# Swapping side chains on a nanobody aimed at LAMTOR5

The starting design is a 118-residue nanobody with no clear place on its target: the modelling cannot say with confidence how the two sit together. That target is the Ragulator complex protein LAMTOR5 homolog from Dictyostelia.

Target sequence: MDKQLADTFTQLSQQNGVVGYCCVDESGLCLKAHGNKQSSNAGFYKSLLDKSKFLTQSGEPANIVIETDTANIFIQQNDKITLSVSKLP

Starting nanobody: QGQLVESGGGLVQPGGSLRLSCADAGDDFVLMPMAWYRQAPGKERELVARIGILGGTKYADFVKGRFTISRDNAKSTLYLQMNSLKPEDTAMYYCARGNFFGPGRRYWGQGTRVTVSA

Computed backbone of the complex, before any changes:
């Protein structure tokens, strides 16, 4: 895990309201799961982003927000890595 | 809230180089996607380069390998190294900050002027 990724995880853990995150590689494998996230869900986050490419005009993945009563789930692809972050509403 | 301050612009001959800097006064720079845009007089603002929170970069086609975007998270500073400058690169260059956590405000600095002329 490179320094940029480690710095990002450190900063995420310090953000107010963040209760978990999951980092998923190009192949759909979990690189790291923290807090309320399970590594077994890694493929779901990547699949959502992969399918979102068909809905954008550019063909790039969308940024996805899933709003629930207990948390907001932010899912983005950056540098071929999928990052899912759960934050209290 | 956050302030973006660009610097490093100036007058340069064709073929020359400049390094632009953008300082971010915010305390969450590491979590923000960053970009450089430019605007020539009478034209629309256009993307030059962007860099993600994990360091991945994307460049406009007109850059053709001449510019390099980078970030220094320890200094909360975004850079644009511009080489092999051409007169058509003459523009006001703006630093822009995106938003990772949902629909947020993208905001801009005041810009730094780059003039490329013989």
């Amino acid at each position: 895990m490179d320094k940029q990724l480690a710095d990002t995880f450190t900063q995420l853990s310090q953000q107010n309201g963040v209760v978990g995150y999951c980092c998923v590689d190009e192949s759909g494998l979990c690189l790291k799961a923290h807090g309320n996230k399970q590594s077994s869900n890694a493929g779901f986050y990547k699949s959502l982003l992969d399918k979102s490419k068909f809905l954008t005009q550019s063909g790039e993945p969308a940024n996805i927000v899933i709003e629930t009563d207990t948390a907001n789930i932010f899912i983005q692809q950056n540098d071929k890595i999928t990052l899912s972050v759960s934050k209290l509403p | 809230q956050g302030q973006l301050v660009e610097s490093g612009g100036g007058l340069v001959q064709p073929g020359g180089s400049l390094r632009l800097s953008c300082a971010d006064a915010g305390d969450d720079f590491v979590l923000m996607p960053m970009a450089w845009y430019r605007q020539a007089p009478g034209k629309e603002r256009e993307l030059v380069a962007r860099i993600g929170i994990l360091g991945g970069t994307k460049y406009a086609d007109f850059v053709k390998g001449r510019f390099t975007i980078s970030r220094d998270n320890a200094k909360s500073t975004l850079y644009l190294q511009m080489n092999s400058l051409k007169p058509e690169d003459t523009a006001m260059y703006y630093c822009a900050r995106g938003n990772f956590f949902g629909p947020g405000r993208r905001y801009w600095g005041q810009g730094t002027r780059v003039t490329v002329s013989a």

Each trial swaps one or more residues in the running best, within the binder loops CDR1, CDR2 and CDR3. Numbering runs sequentially along each chain and follows no antibody scheme. Every structure here, and every gain, loss or tie, is a computational estimate rather than a measurement.

## 1. Positions 54 and 100

Swapping L to D at position 54 and F to Y at position 100 is predicted to make the binder less potent than the start. CDR2 trades a hydrophobic side chain for a charge, and a CDR3 ring gains a hydroxyl. Neither design has a reliable pose, and either swap could be responsible.

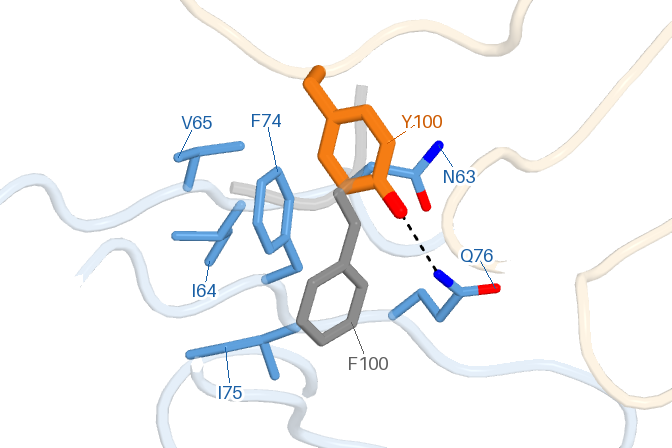
F to Y at position 100 near target V65, F74 and Q76, with the old binder laid onto the new pose (old side chain gray, new one orange, target residues blue). Only one of the repeated predictions is pictured each time, with dashes for its possible hydrogen bonds; the text follows the consensus of the predictions, so the two can differ.

## 2. Positions 27 and 54

Introducing D to R at position 27 and L to H at position 54 lowers predicted affinity. Both trials so far remove the binder's L54, which hints that this leucine is useful, although neither tests it alone or yields dependable contacts.

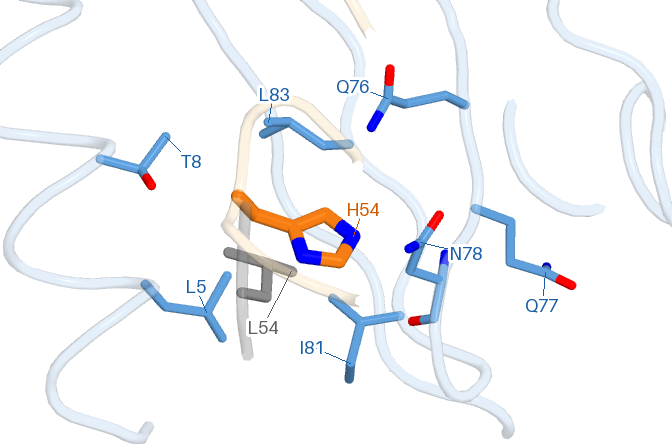
L to H at position 54, with target L5, N78, I81 and L83.

## 3. Position 30

For the variant with V to I at position 30, computed affinity is similar to that of the running best. The CDR1 side chain grows by one carbon and stays branched and hydrophobic. The binder's placement remains uncertain.

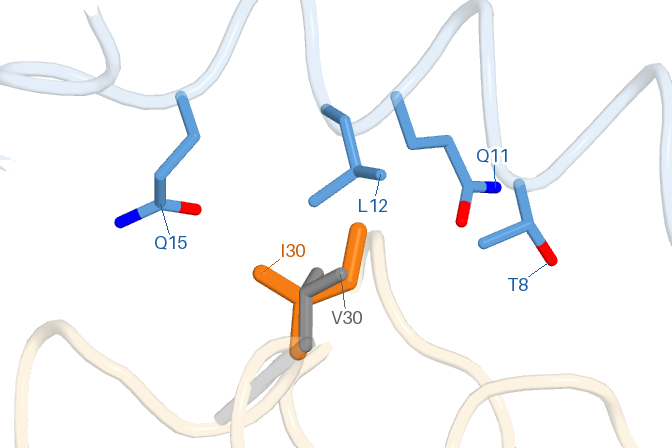
V to I at position 30 near target T8, Q11 and L12, with the old binder laid onto the new pose.

## 4. Positions 31 and 101

L to N at position 31 and F to L at position 101, when placed in the running best, shift predicted binding unfavorably. Both swaps give up hydrophobic surface, a plausible cost, but there is no trustworthy pose to check that against.

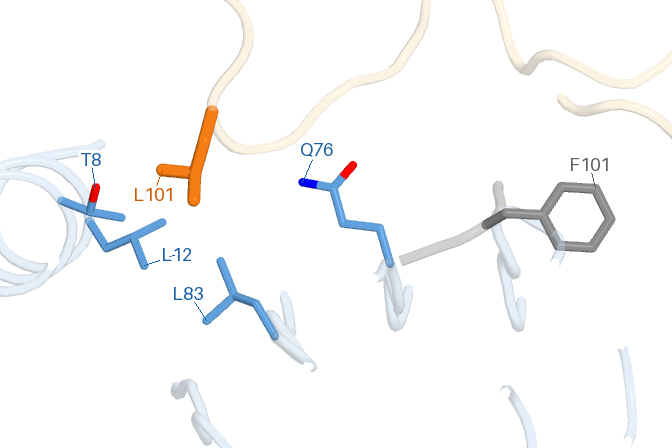
F to L at position 101 near target L12, Q76 and L83, with the old binder overlaid on the new pose.

## 5. Position 28

Following D to T at position 28, the binder is expected to hold the target about as tightly as before. Replacing this CDR1 negative charge with a small neutral side chain does not settle the pose.

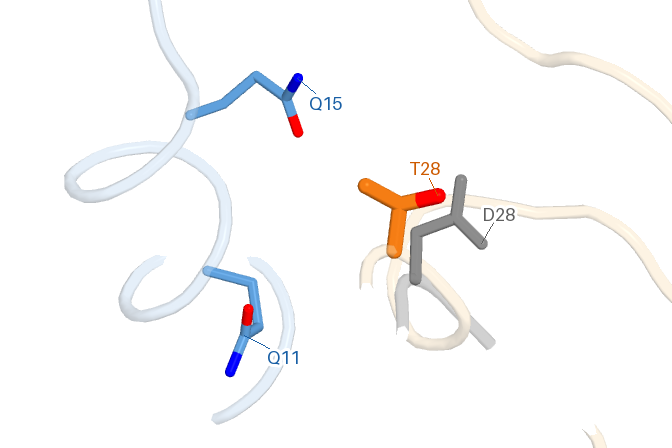
D to T at position 28, with target Q11 and Q15.

## 6. Position 30

Swapping V to S at position 30 leaves predicted potency about equal to the running best's. The pose is still unresolved, but a small polar residue fares like the larger isoleucine, suggesting a tolerant position.

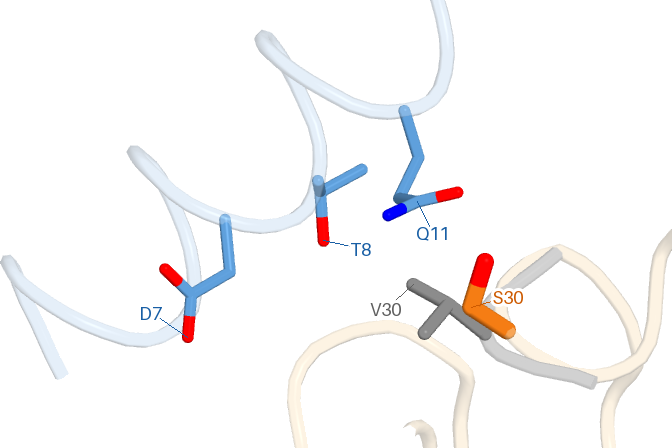
V to S at position 30, with target D7, T8 and Q11.

## 7. Positions 31 and 52

Introducing L to Q at position 31 and G to H at position 52 lowers computed affinity. As in trial 4, the binder's L31 turns polar alongside another change, here a ring added to CDR2. The two effects cannot be separated, and no reliable contacts help.

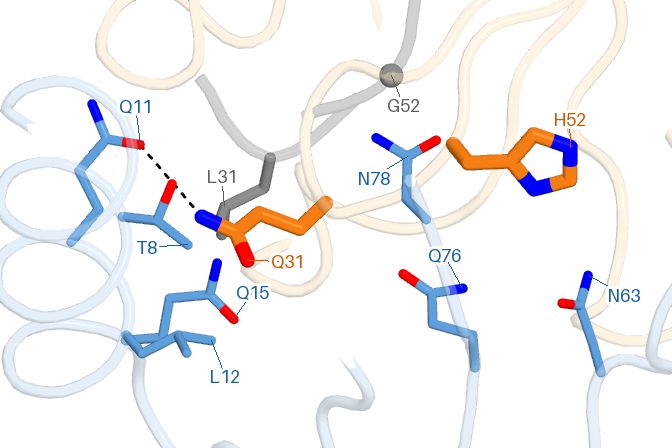
L to Q at position 31 and G to H at position 52, with target Q11, L12, Q76 and N78.

## 8. Positions 55 and 100

With G to R at position 55 and F to T at position 100, predicted affinity is similar to the running best's. Adding a long, charged side chain and removing a ring are substantial changes. They may offset each other, or matter little in a binder whose pose is unsettled.

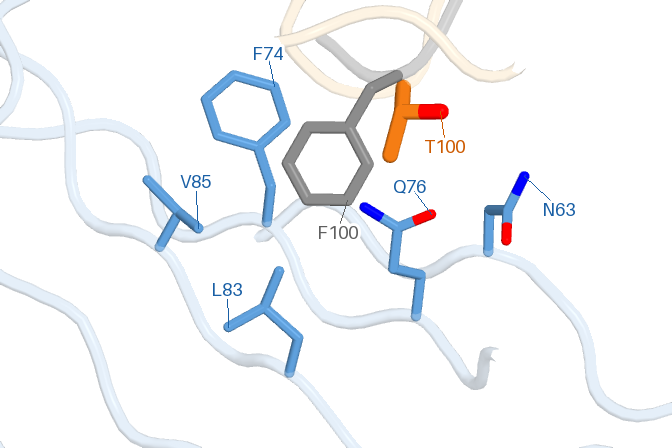
F to T at position 100, with target F74, Q76, L83 and V85.

## 9. Position 100

F to Q at position 100 shifts modelled binding unfavorably. This swap stands alone, so glutamine appears to suit the position less well than phenylalanine. Losing the ring may not be the whole reason, since the threonine variant holds level, and no dependable pose explains the difference.

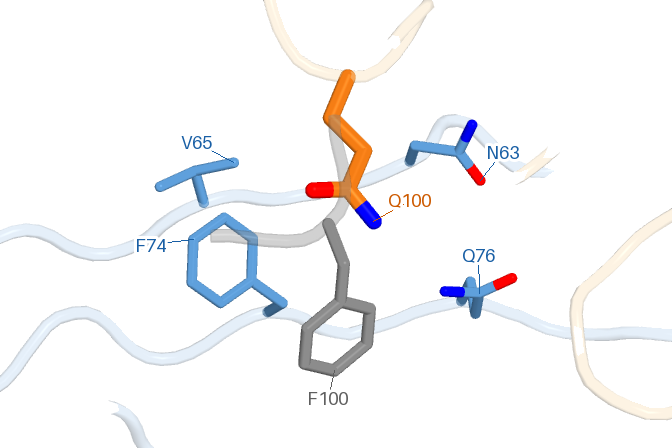
F to Q at position 100 near target V65, F74 and Q76, with the old binder laid onto the new pose.

## 10. Position 27

After D to Q at position 27, the binder is expected to bind about as tightly as the running best. The new glutamine makes no lasting contact with the target, which fits the neutral result.

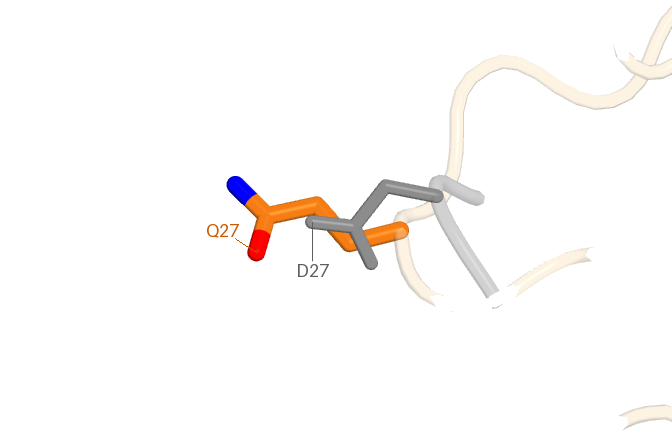
D to Q at position 27, with no target residue close enough to draw.

## 11. Positions 28, 30 and 52

Swapping D to G at position 28, V to Y at position 30 and G to R at position 52 makes the binder less potent in the prediction. Flexibility, bulk and charge all change at once, with no firm pose to show which matters. The start remains the running best.

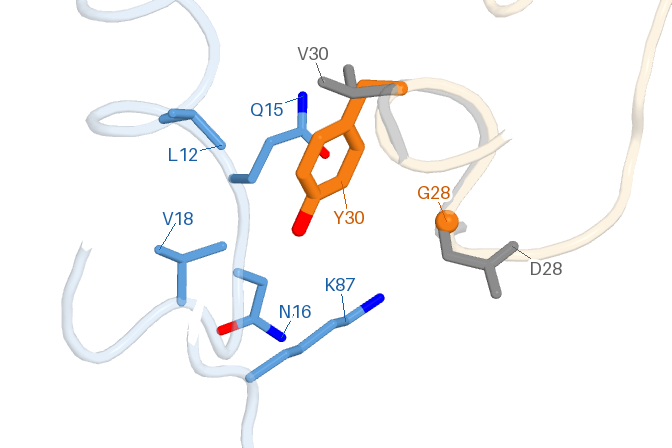
V to Y at position 30 and D to G at position 28 near target L12, Q15 and V18, with the old binder overlaid on the new pose.

## 12. Position 28

Introducing D to N at position 28 raises predicted affinity, and this variant becomes the running best. The binder now has a well-defined pose, in which its N28 hydrogen-bonds to Q11 on a target helix.

Asparagine keeps roughly the shape of aspartate, drops the charge and can donate a hydrogen bond as well as accept one. Threonine also drops the charge but brings no gain, so the amide's reach and geometry probably matter.

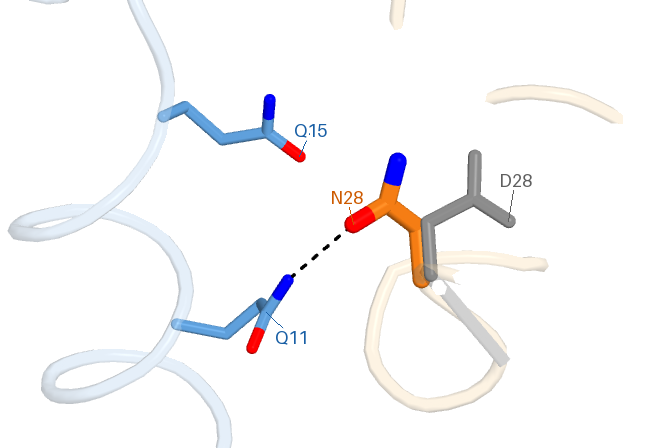
D to N at position 28, with target Q11 and Q15.

## 13. Positions 30, 33 and 58

For the variant with V to N at position 30, P to Y at position 33 and K to Y at position 58, computed affinity is far lower, and the pose becomes uncertain again.

In the running best, binder V30 rests against target D7, T8 and Q11, while binder K58 forms a salt bridge with target E60 that tyrosine cannot make. The binder's P33 has no persistent contact, though a proline may shape the loop. Any of these swaps could contribute.

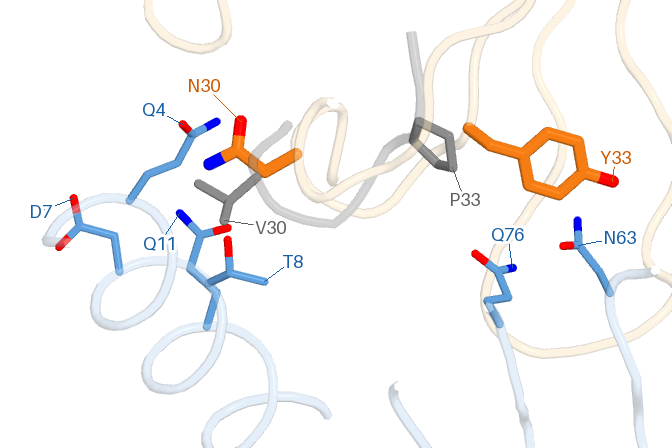
V to N at position 30 and P to Y at position 33, with target D7, T8, Q11 and Q76.

## 14. Positions 55 and 101

G to Q at position 55 and F to Y at position 101, placed in the running best, shift predicted binding sharply for the worse and leave no reliable pose.

Beforehand, the backbone of binder G55 hydrogen-bonds to target N78, and binder F101 lies against target F74, V85 and K87. Glutamine might disturb the CDR2 turn, or the added hydroxyl might fit poorly against that largely hydrophobic patch.

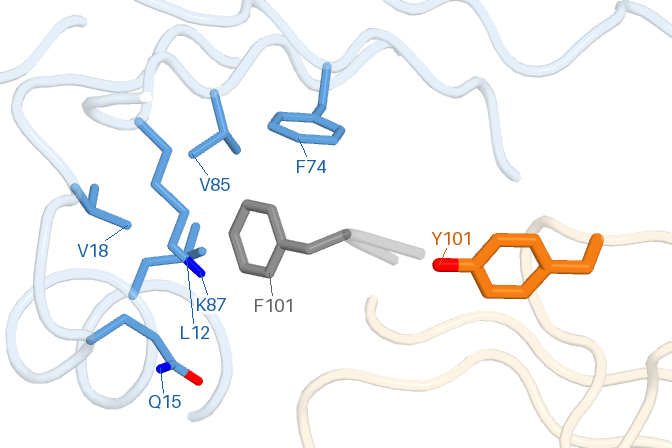
F to Y at position 101 near target F74, V85 and K87, with the variant laid onto the earlier design's pose.

## 15. Positions 32, 56 and 99

Following M to N at position 32, G to S at position 56 and N to D at position 99, the binder is predicted to bind more tightly. All three swaps enter the running best.

Where binder G56 makes a backbone hydrogen bond to target N78, S56 bonds to target D79 through both backbone and side chain. Binder D99 only grazes target Q76, and position 32 has no steady contact before or after.

Elsewhere, binder D27, V30 and I53 gain backbone hydrogen bonds to target Q15, Q11 and N78, respectively. Binder N28 and L31 lose their contacts with target Q11, and I53 loses its bond to target Q4. With so much rearranged, no single swap earns the credit.

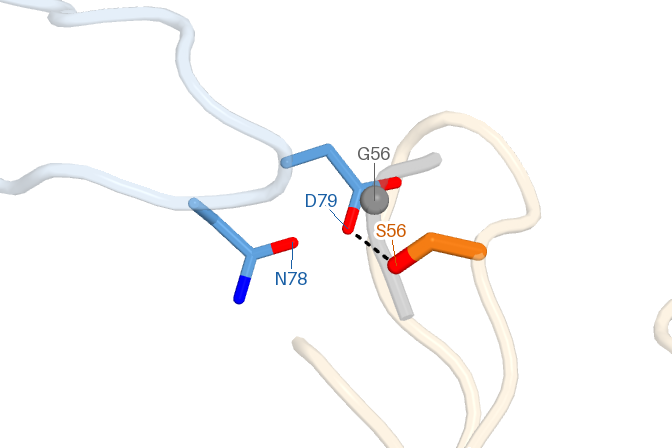
G to S at position 56, with target N78 and D79.

## 16. Position 30

Swapping V to N at position 30 leaves predicted potency about equal, so valine stays. Like valine, asparagine touches target Q11 and bonds to it through the backbone, and it also reaches target T8. Binder D27 moves its backbone bond from target Q15 to Q11. This tolerance suggests that the other swaps drive the drop in trial 13, although the background differs.

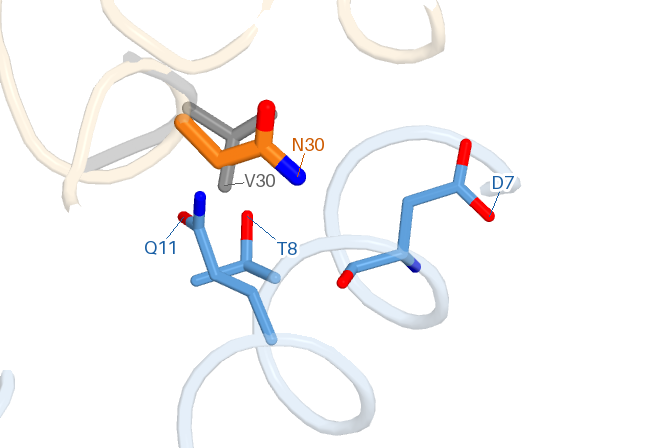
V to N at position 30, with target D7, T8 and Q11.

## 17. Positions 52 and 56

Introducing G to H at position 52 and S to G at position 56 raises computed affinity, and both swaps are carried forward.

Binder G52 merely brushes target N78 and D79, whereas histidine hydrogen-bonds to target Q76 and leans on N78, a plausible fit for a polar ring beside two amides. The restored G56 trades the bonds to target D79 for its earlier backbone bond to N78. Binder N28 now bonds to target Q11 and Q15, and V30's backbone to target Q4, while the backbone bonds that D27, V30 and I53 gain in trial 15 disappear.

The same histidine appears in trial 7, so the loss there may reflect its partner swap at position 31 or the different background.

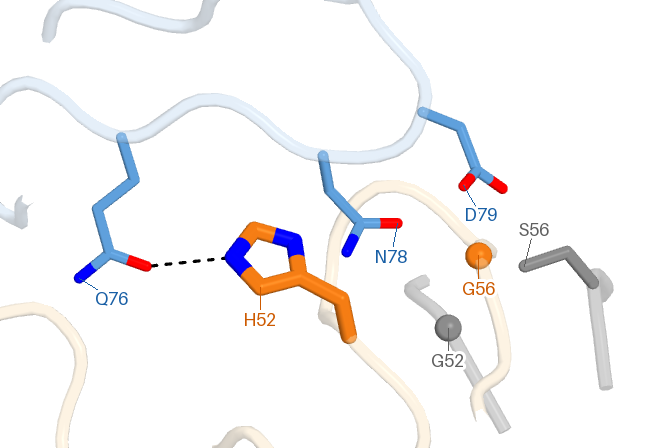
G to H at position 52 and S to G at position 56, with target Q76, N78 and D79.

## 18. Positions 28 and 31

With N to S at position 28 and L to V at position 31, predicted affinity is far lower than the running best's.

Serine loses asparagine's hydrogen bonds to target Q11 and Q15 and only skims Q15. Leucine sits against target T8, Q11 and L12, while valine meets Q11, L12 and Q15. Binder V30 and I53 lose their backbone bonds to target Q4, and V30 leaves target D7, although binder F101 picks up target V18. Together, the shorter side chains seem to loosen the hold along the helix.

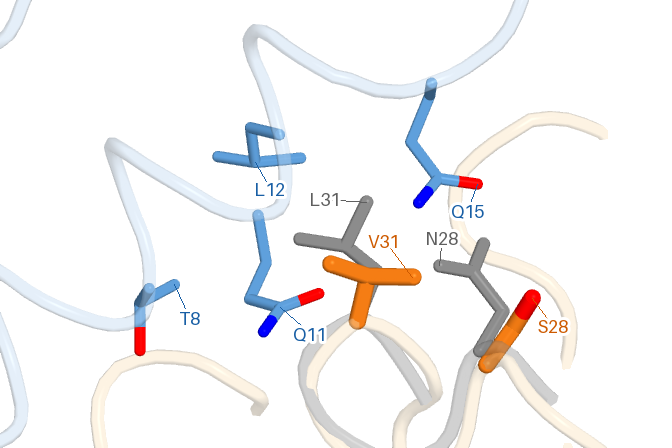
L to V at position 31 and N to S at position 28, with target T8, Q11, L12 and Q15.

## 19. Positions 31 and 54

L to S at position 31 and L to F at position 54 bring a large unfavorable shift in modelled binding.

Serine exchanges leucine's packing on target T8, Q11 and L12 for a hydrogen bond to Q15. Phenylalanine keeps contact with target L5, I81 and L83 but not N78. Binder N28 loses its hydrogen bonds and binder R71 parts from target Q4, while binder F100 gains a backbone bond to target Q76. The new polar contacts apparently cannot make up for those lost.

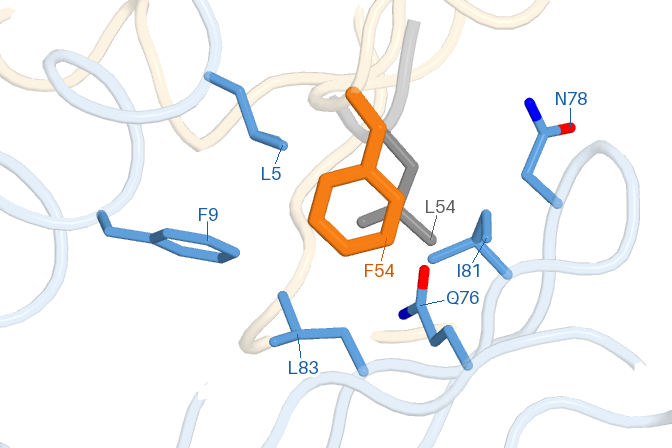
L to F at position 54, with target L5, N78, I81 and L83.

## The overall best

The design from trial 17 comes out on top, with predicted binding far better than the start's. It carries D to N at position 28, M to N at position 32, G to H at position 52 and N to D at position 99. Position 56 is back to glycine.

Final sequence: QGQLVESGGGLVQPGGSLRLSCADAGDNFVLNPMAWYRQAPGKERELVARIHILGGTKYADFVKGRFTISRDNAKSTLYLQMNSLKPEDTAMYYCARGDFFGPGRRYWGQGTRVTVSA

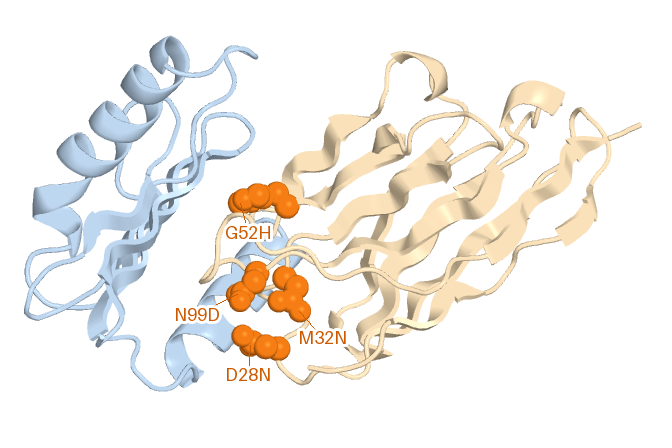
The whole final complex, with the target pale blue, the binder pale orange and side chains that differ from the start as orange spheres.

## What this target wants from a binder

Along the target helix, the predictions favor an amide at binder position 28 to bond with Q11 and Q15, and a leucine at 31 to cover T8, Q11 and L12. The binder's framework helps, with R71 against target Q4 and N73 bonded to target Q4 and D7.

Across the strands, they favor hydrophobic side chains: binder L54 against target I81, L83 and the helix's L5, binder F100 and F101 around target F74 and V85, and binder P103 by target V65. Polar partners complete the modelled interface, pairing binder H52 with target Q76, the G56 backbone with target N78, and K58 with target E60.

Binder position 30 tolerates isoleucine, serine or asparagine, and position 27 accepts glutamine. The predictions argue against glutamine at 100. They also suggest keeping N28 at full length and leaving L31, L54, K58 and F101 in place, though those warnings all come from swaps made in combination.